Shaping a nanobody against a polymerase nucleotidyl transferase domain

The target is a polymerase nucleotidyl transferase domain-containing protein, possibly just one domain of it: MTKIEKIKTRLREQVSYLKKQYHIKTLGIFGSYVRGEETPNSDLDILVEFESEYHFGLLTFCRLENYLSDLLGVQVDLVMKDSLKPKIGEQILSEVIYL

The starting binder is a nanobody: QVQLQESGGGLVQPGGSLRLSCAASGDISSYNNMGWYRQSPGKQRELVATIFSSGNTHHVYSVKGRFTISRENAKNAWYLQMNSLKPEDTGVYYCHAYSLDEPGSWGQGTQVTVSS

Modelled complex:
């Protein structure tokens, strides 16, 4: 299995738990890993949308990012869907693989 | 692939404590996830707690503050200290070890029953 296939498999095993624990509406991967352009030092880009902005704090966001990095053994760059600017956001949304 | 064996399960009254142990047949330093899962009657197996190679731990909300995962690399083992047990904690508890580079391993399970 390729590294992206192993990552997708592990994340899919956890998705129900993650959505419940962190109040996640949608979770997806994008960027170099999805395009097959990753290097050994590439961060894994993960797009997240939360159910409620008031259940979310900076500490919770950092904890989720760290948990995903530990879970996958790679550096995760967690990006909030709500923080995307219109033009760059359209590009990300066109390639994102939702879990 | 290491073989895993759970121990420490049993029958306990509500409010009691149990300590589960997972012994591995070999070196676990290459795994980045060492965890505990449980399966309650009529439900799917669910995560309880994980300890990572980084030393960080993660406990699901329903057990946070009551259960504590730990590991002992010198003995190739990790543990789940379960305090303030409730009837809803009843189930079969499985240990699990995993990394992206190695196939995951499951133990055979140990029964935990919390009832008066």
């Amino acid at each position: 299995m390729t590294k992206i296939e192993k990552i997708k498999t592990r994340l899919r095993e956890q998705v129900s738990y993650l959505k419940k624990q962190y109040h996640i509406k949608t979770l997806g991967i994008f960027g170099s890993y999805v395009r097959g352009e990753e290097t050994p030092n590439s961060d894994l880009d993960i797009l997240v949308e939360f159910e409620s902005e008031y259940h979310f704090g900076l500490l919770t966001f950092c904890r989720l990012e760290n948990y995903l990095s530990d879970l996958l053994g790679v550096q995760v760059d967690l990006v909030m869907k709500d923080s995307l600017k219109p033009k760059i956001g359209e590009q990300i949304l066109s390639e994102v693989i939702y879990l | 692939q290491v073989q895993l064996q759970e121990s420490g399960g049993g029958l306990v009254q509500p409010g009691g404590s149990l300590r589960l142990s997972c012994a591995a047949s070999g070196d676990i330093s290459s795994y980045n996830n060492m965890g505990w899962y449980r399966q309650s009657p009529g439900k799917q197996r669910e995560l309880v707690a994980t300890i990572f190679s980084s030393g960080n731990t993660h406990h699901v909300y329903s057990v946070k503050g009551r259960f504590t995962i730990s590991r002992e690399n010198a003995k190739n083992a990790w543990y789940l200290q379960m305090n303030s047990l409730k009837p809803e904690d009843t189930g079969v508890y499985y240990c699990h070890a995993y990394s992206l580079d190695e196939p995951g391993s499951w133990g055979q399970g140990t029964q935990v029953t919390v009832s008066s």

The site is mostly helical. It takes in the target's K3, K6, I7, R10, E13, Q14, Y17, Y33, Y67, D70, L71 and L72, plus G73 and V74 in a loop. Mutations always refer to the nanobody, numbered sequentially rather than by an antibody scheme. All structures and changes in binding described here are computed, and none is measured.

How does the starting design fare with Y98V/L100H in CDR3? Predicted affinity is much lower, and the starting design stays. Y98 originally lies against the target's R10, and L100 against its K6, I7 and L72, but the variant cannot be placed reliably. Shrinking a ring and making a leucine polar may both cost nonpolar contact, though their effects cannot be separated here.

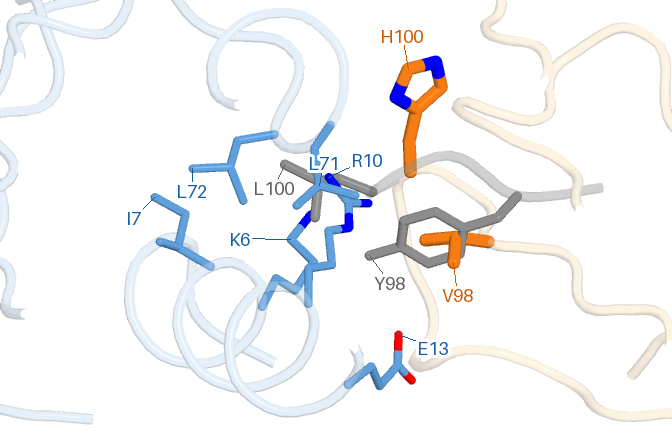
Y98V/L100H beside the target's K6, I7, R10 and L72, with old side chains gray, new ones orange and target residues blue. Here and below, any dashes link polar atoms that lie close in one sampled model; the text follows the consensus of the predictions, so the two can differ.

What does F52Y in CDR2 do on its own? It is predicted to impair binding and is dropped. F52 rests on the target's Y67, D70 and L71, whereas the tyrosine variant has no dependable pose. A buried hydroxyl needs room and a hydrogen-bond partner, and may lack them in this setting.

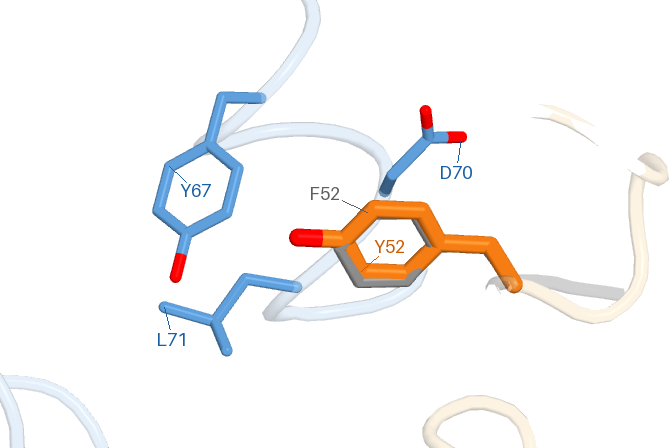
F52Y with the target's Y67, D70 and L71.

What about N33T/F52Y/S54D/H59R, spanning CDR1 and CDR2? The set is far inferior by the score and is discarded. N33 had hydrogen-bonded to the target's R10 and L71 backbone, and S54 to its D70, while H59 only grazed its Y17. The new pose is uncertain. Aspartate at 54 could repel D70, but the set also repeats F52Y, already unfavorable alone.

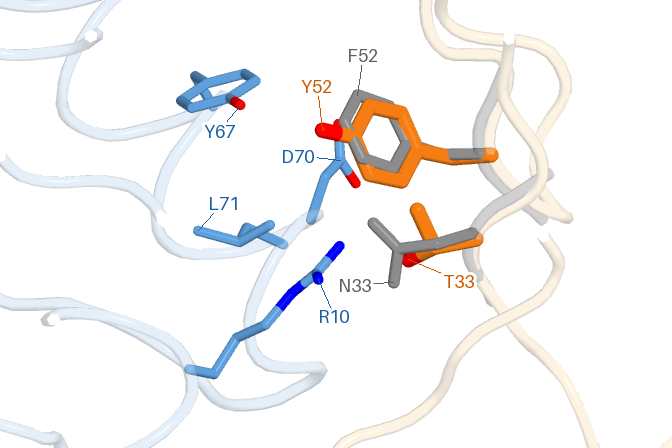
F52Y and N33T near the target's R10, Y67, D70 and L71.

How does G104E in CDR3 affect the design? The modelled interaction gets much stronger, and this becomes the best design so far. Neither residue at 104 touches the target steadily, so its own contacts do not explain the gain. Elsewhere, the binder's N32 reaches the target's G73, framework Y37 hydrogen-bonds to R10, and N33 switches its backbone partner from L71 to D70. Framework L47 and V60 leave the target's Y17. Replacing a flexible glycine may alter how the loop sits.

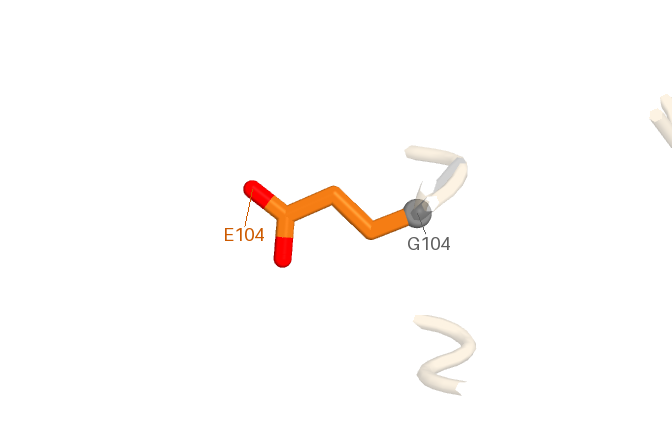
G104E, with no target residue near enough to be drawn.

With E104 in place, what comes of Y98V alone? It is predicted to be very harmful and is not kept. Y98 lies against the target's R10 and L72 and hydrogen-bonds to the L72 backbone. Valine retains only the R10 contact, and the binder's Y37 loses its bond to R10 too. The position seems to need tyrosine's reach and polar tip.

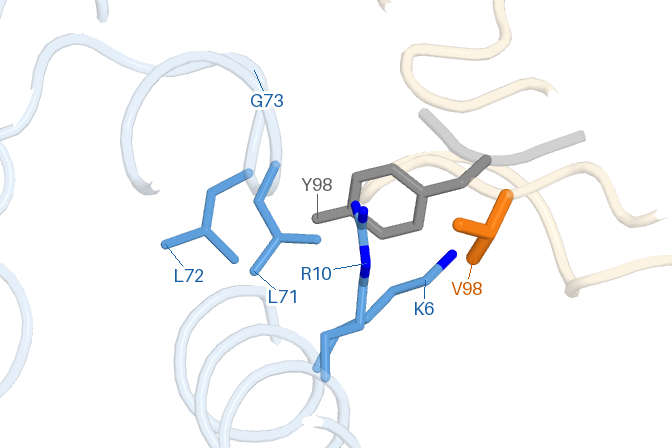
Y98V with the target's K6, R10, L71 and L72.

How do two leucines, N33L/Y98L, perform in CDR1 and CDR3? Predicted affinity falls sharply, leaving the best design unchanged. No reliable pose emerges. Leucine's side chain can reproduce neither N33's hydrogen bonds to the target's R10 and D70 backbone nor Y98's to the L72 backbone, so nonpolar bulk is probably a poor substitute.

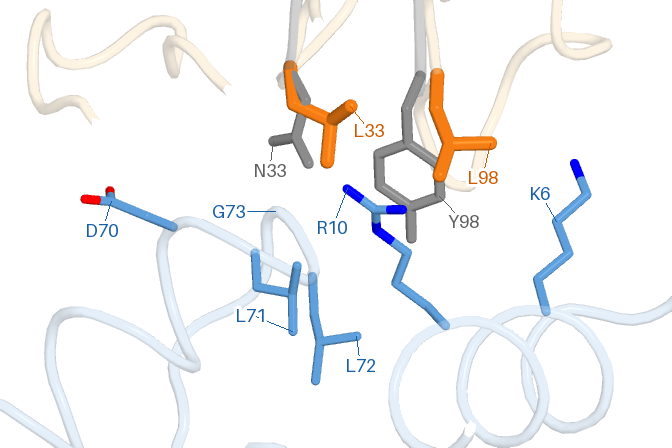
N33L/Y98L near the target's R10, D70, L71 and L72.

What happens with F52Y/N56G/H58F in CDR2 together with D101S in CDR3? The combination is superior by the score, and all four mutations are carried forward. Y52 lies on the target's Y67, D70 and L71 and now hydrogen-bonds to Q14 and Y67. F58 sits on the target's Q14 and Y17, where histidine sat on Y17 and Y67. G56 gives up a hydrogen bond to D70, and S101 gives up a salt bridge with K3, merely brushing K6. The binder's Y37 gains packing and a hydrogen bond with the target's E13, while N33 loses its R10 bond and regains the L71 backbone. Since F52Y alone was unfavorable in the starting design, changed surroundings may be what lets its hydroxyl find partners. No single mutation can be credited.

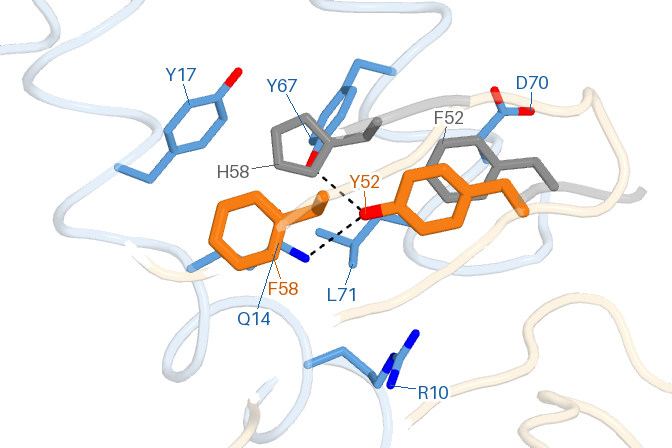
F52Y and H58F among the target's Q14, Y17, Y67, D70 and L71.

What is the effect of S54E in CDR2? The modelled interaction gets much weaker, so serine stays. S54 hydrogen-bonds to the target's D70, and with glutamate the binder's placement becomes uncertain. A larger, negative side chain facing an aspartate plausibly turns attraction into repulsion, as suspected for S54D.

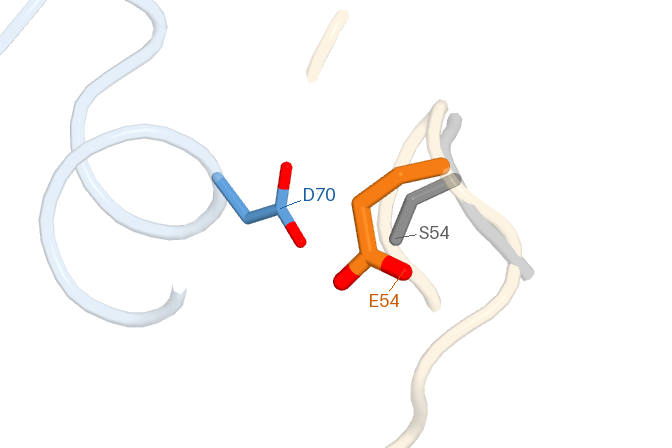
S54E beside the target's D70.

Where does F58L/Y98W/S101P/E102D, in CDR2 and CDR3, leave the design? It is far inferior by the score, and the mutations are set aside. There is no trustworthy pose to inspect. Leucine removes the ring lying on the target's Q14 and Y17, and tryptophan lacks the hydroxyl suited to its L72 backbone. Proline might also distort the loop beside E102, whose backbone bonds to the target's K6. Any of these could contribute.

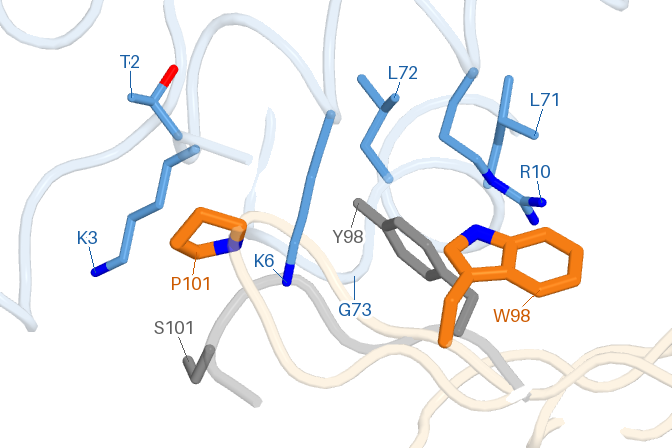
Y98W and S101P near the target's K3, K6, R10 and L72.

What follows from F58Y in CDR2 with S101F in CDR3? The pair is predicted to improve binding and gives the new best design so far. Y58 keeps the same target partners, Q14 and Y17. F101 packs against the target's K3 and V74, where serine scarcely touched K6, and the binder's L100 now also reaches the target's Y33. A ring suits valine and the hydrocarbon stem of lysine, so added nonpolar contact is a plausible explanation, although F58Y may contribute.

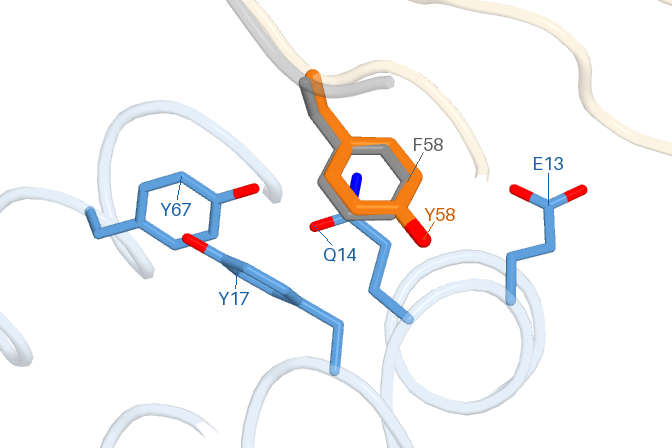
F58Y with the target's E13, Q14, Y17 and Y67.

What does F101G in CDR3 do? Predicted affinity is far lower, and phenylalanine is retained. Glycine has no side chain to cover the target's K3 and V74, and the variant settles into no clear pose. Both lost packing and a more flexible loop could be responsible.

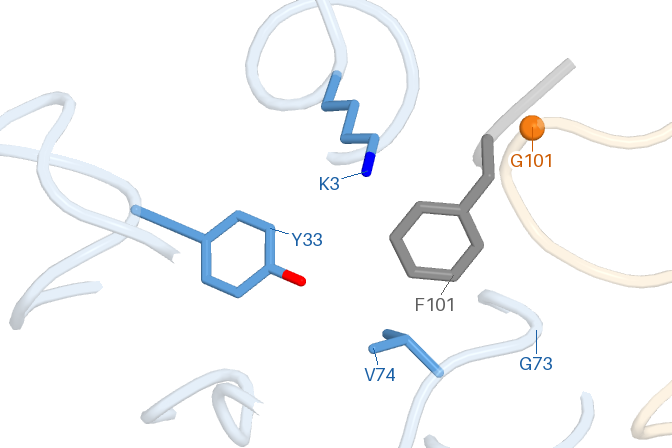
F101G near the target's K3, Y33, G73 and V74.

How does S30R/Y52F/Y58D/E104D, touching all three CDRs, compare? It is predicted to impair binding severely and is dropped. F52 keeps its packing but loses the hydrogen bonds to the target's Q14 and Y67. D58 leaves Q14 and Y17 to bond with Y67, and the binder's Y37 and L47 stop packing on the target's E13. Position 30, in CDR1, has no steady contact either way. D104 forms a salt bridge with the target's K6, which E104 had come to lie against, but this evidently does not make up for the losses.

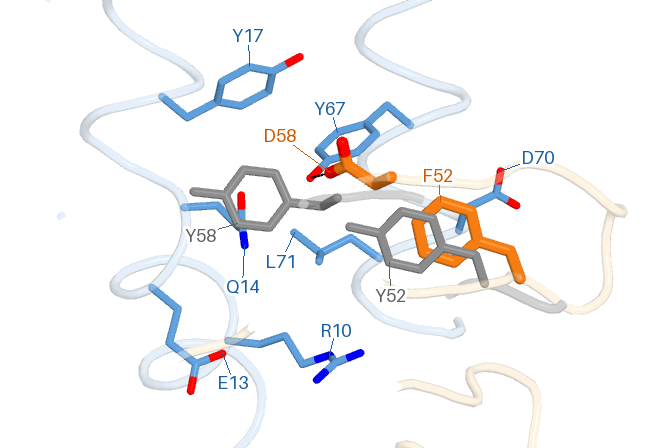
Y52F and Y58D among the target's Q14, Y17, Y67 and L71.

What about Y52L in CDR2 with Y98F/S99T/L100P in CDR3? The modelled interaction weakens greatly, and none is adopted. The variant's pose is unresolved. Two hydrogen-bonding hydroxyls disappear, while proline replaces a leucine that contacts the target's K3, K6, I7, Y33 and V74. The backbones of S99 and L100 both bond to K6, so reshaping this stretch could be costly as well.

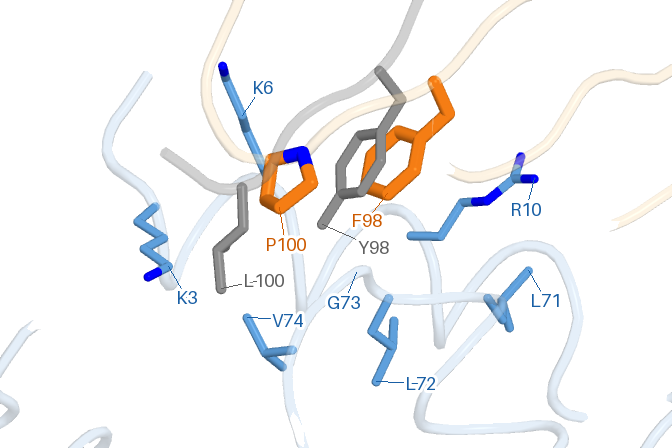
L100P and Y98F beside the target's K3, K6, R10, L72 and V74.

What results from N33T/Y52F/Y58D/F101D across the three CDRs? The set is predicted to be strongly harmful, and the best design stands. T33 bonds to the target's R10 instead of the D70 and L71 backbone. F52 again loses its hydrogen bonds, and D58 bonds to Y17 but leaves Q14. D101 trades packing on K3 and V74 for a salt bridge with K3. The binder's Y37 and L47 lose the target's E13, and E104 now lies near that like charge. The new polar contacts seem a poor exchange for those lost.

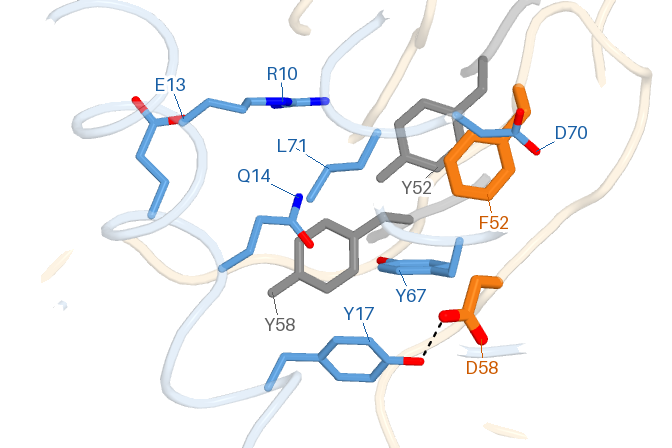
Y52F and Y58D with the target's E13, Q14, Y17 and Y67.

And Y52F/Y58N, confined to CDR2? Predicted affinity drops steeply, so both tyrosines remain. F52 loses its bonds to the target's Q14 and Y67 and its contact with L71. N58 bonds to Y17 and touches Y67 but leaves Q14. The binder's N33 and Y37 gain bonds to R10, while Y98 and L100 stop packing on K6. Asparagine is neutral, so added negative charge at 58 is not needed for such a decline. The tyrosine pair appears to matter, though the share of each is unknown.

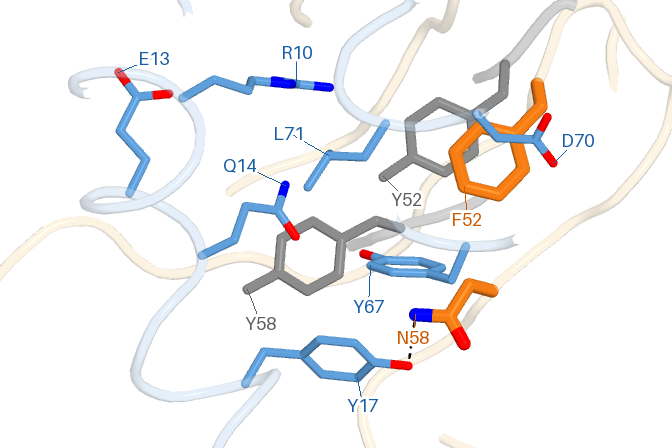
Y52F/Y58N near the target's Q14, Y17, Y67 and L71.

How does Y52M in CDR2 fare alongside F101L in CDR3? The variant is inferior by the score and is not kept. Methionine preserves the packing on the target's Y67, D70 and L71 without the hydrogen bonds. L101 only skims K3 and K6 and no longer covers V74. These nonpolar replacements seem to do just part of the rings' work.

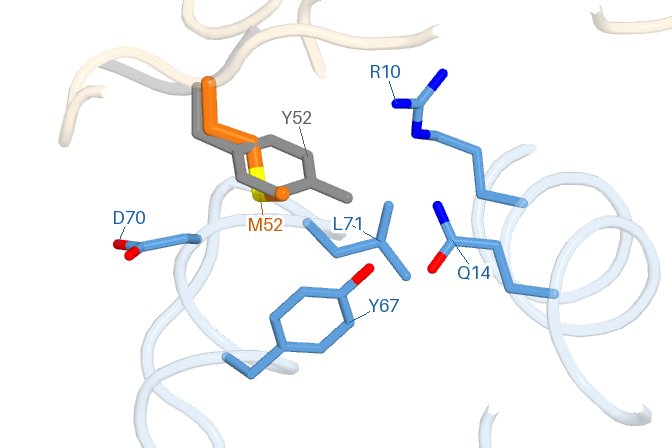
Y52M with the target's Q14, Y67, D70 and L71.

What comes of S54T in CDR2 with Y98R/F101L/E102V in CDR3? The modelled interaction is much weaker, and the set is discarded. The nanobody adopts a different pose. T54 leaves the target's D70 for the target's own Y98, R98 meets E95 and I97, L101 meets E5, and V102 has no steady partner. Arginine at 98 may be unwelcome beside the target's positive K6 and R10, but the move cannot be pinned on one mutation.

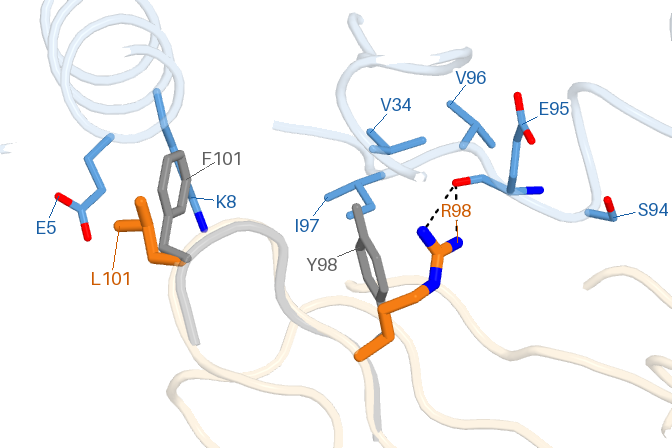
Y98R and F101L near the target's E5, E95 and I97, with the old binder laid onto the new pose.

What do N32D/N33R in CDR1 and L100I/E102K in CDR3 do together? They are predicted to impair binding greatly and are left out. No convincing pose is found. N32 had rested on the target's G73, and N33 had bonded to its D70 and L71 backbone. The new arginine and lysine could be repelled by the target's R10 and K6, and isoleucine's branching may disturb the close fit at 100.

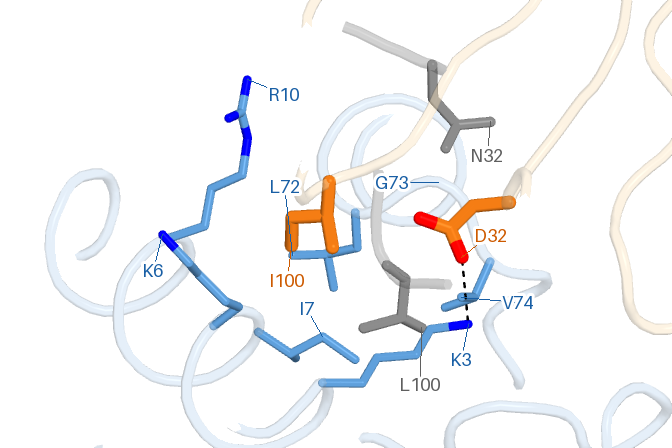
L100I and N32D near the target's K3, K6, I7, G73 and V74.

The best design overall carries F52Y/N56G/H58Y/D101F/G104E. It has a confidently modelled interface and much higher predicted affinity than the start: QVQLQESGGGLVQPGGSLRLSCAASGDISSYNNMGWYRQSPGKQRELVATIYSSGGTYHVYSVKGRFTISRENAKNAWYLQMNSLKPEDTGVYYCHAYSLFEPESWGQGTQVTVSS

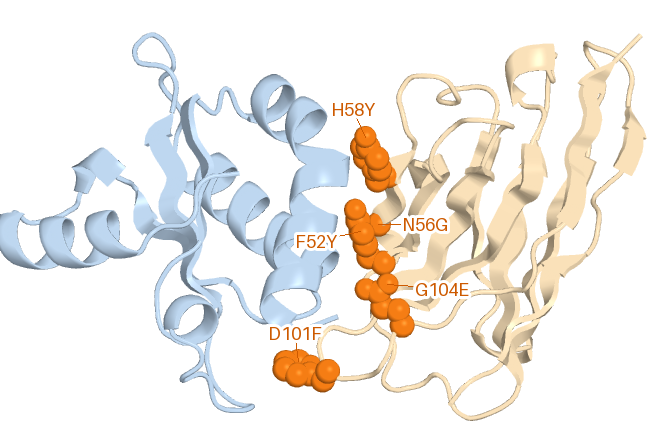
The whole final complex, with the target pale blue, the binder pale orange and side chains that differ from the start as orange spheres.

For this target, the predictions favor aromatic side chains supported by well-placed hydrogen bonds. In CDR3, they favor tyrosine at 98, spanning the target's K6, R10 and L72, and phenylalanine at 101 over K3 and V74. Leucine at 100 contacts the nonpolar surface between them, though it is never changed alone, and the loop's backbone bonds to K6. Glutamate at 104 is strongly preferred to glycine, for reasons the contacts leave unclear.

In CDR2, the predictions favor a ring at 58 against the target's Q14 and Y17, and tyrosine at 52 when its surroundings let it bond to Q14 and Y67. Position 54 suits a small hydrogen-bond donor facing D70. The binder's N33 holds the backbone of the target's D70 and L71, while framework Y37 and L47 meet its E13. The predictions argue against an acid at 54, shrinking 98 to valine, glycine at 101, and giving up the final design's rings for small polar or charged side chains, even when these offer a new hydrogen bond or salt bridge.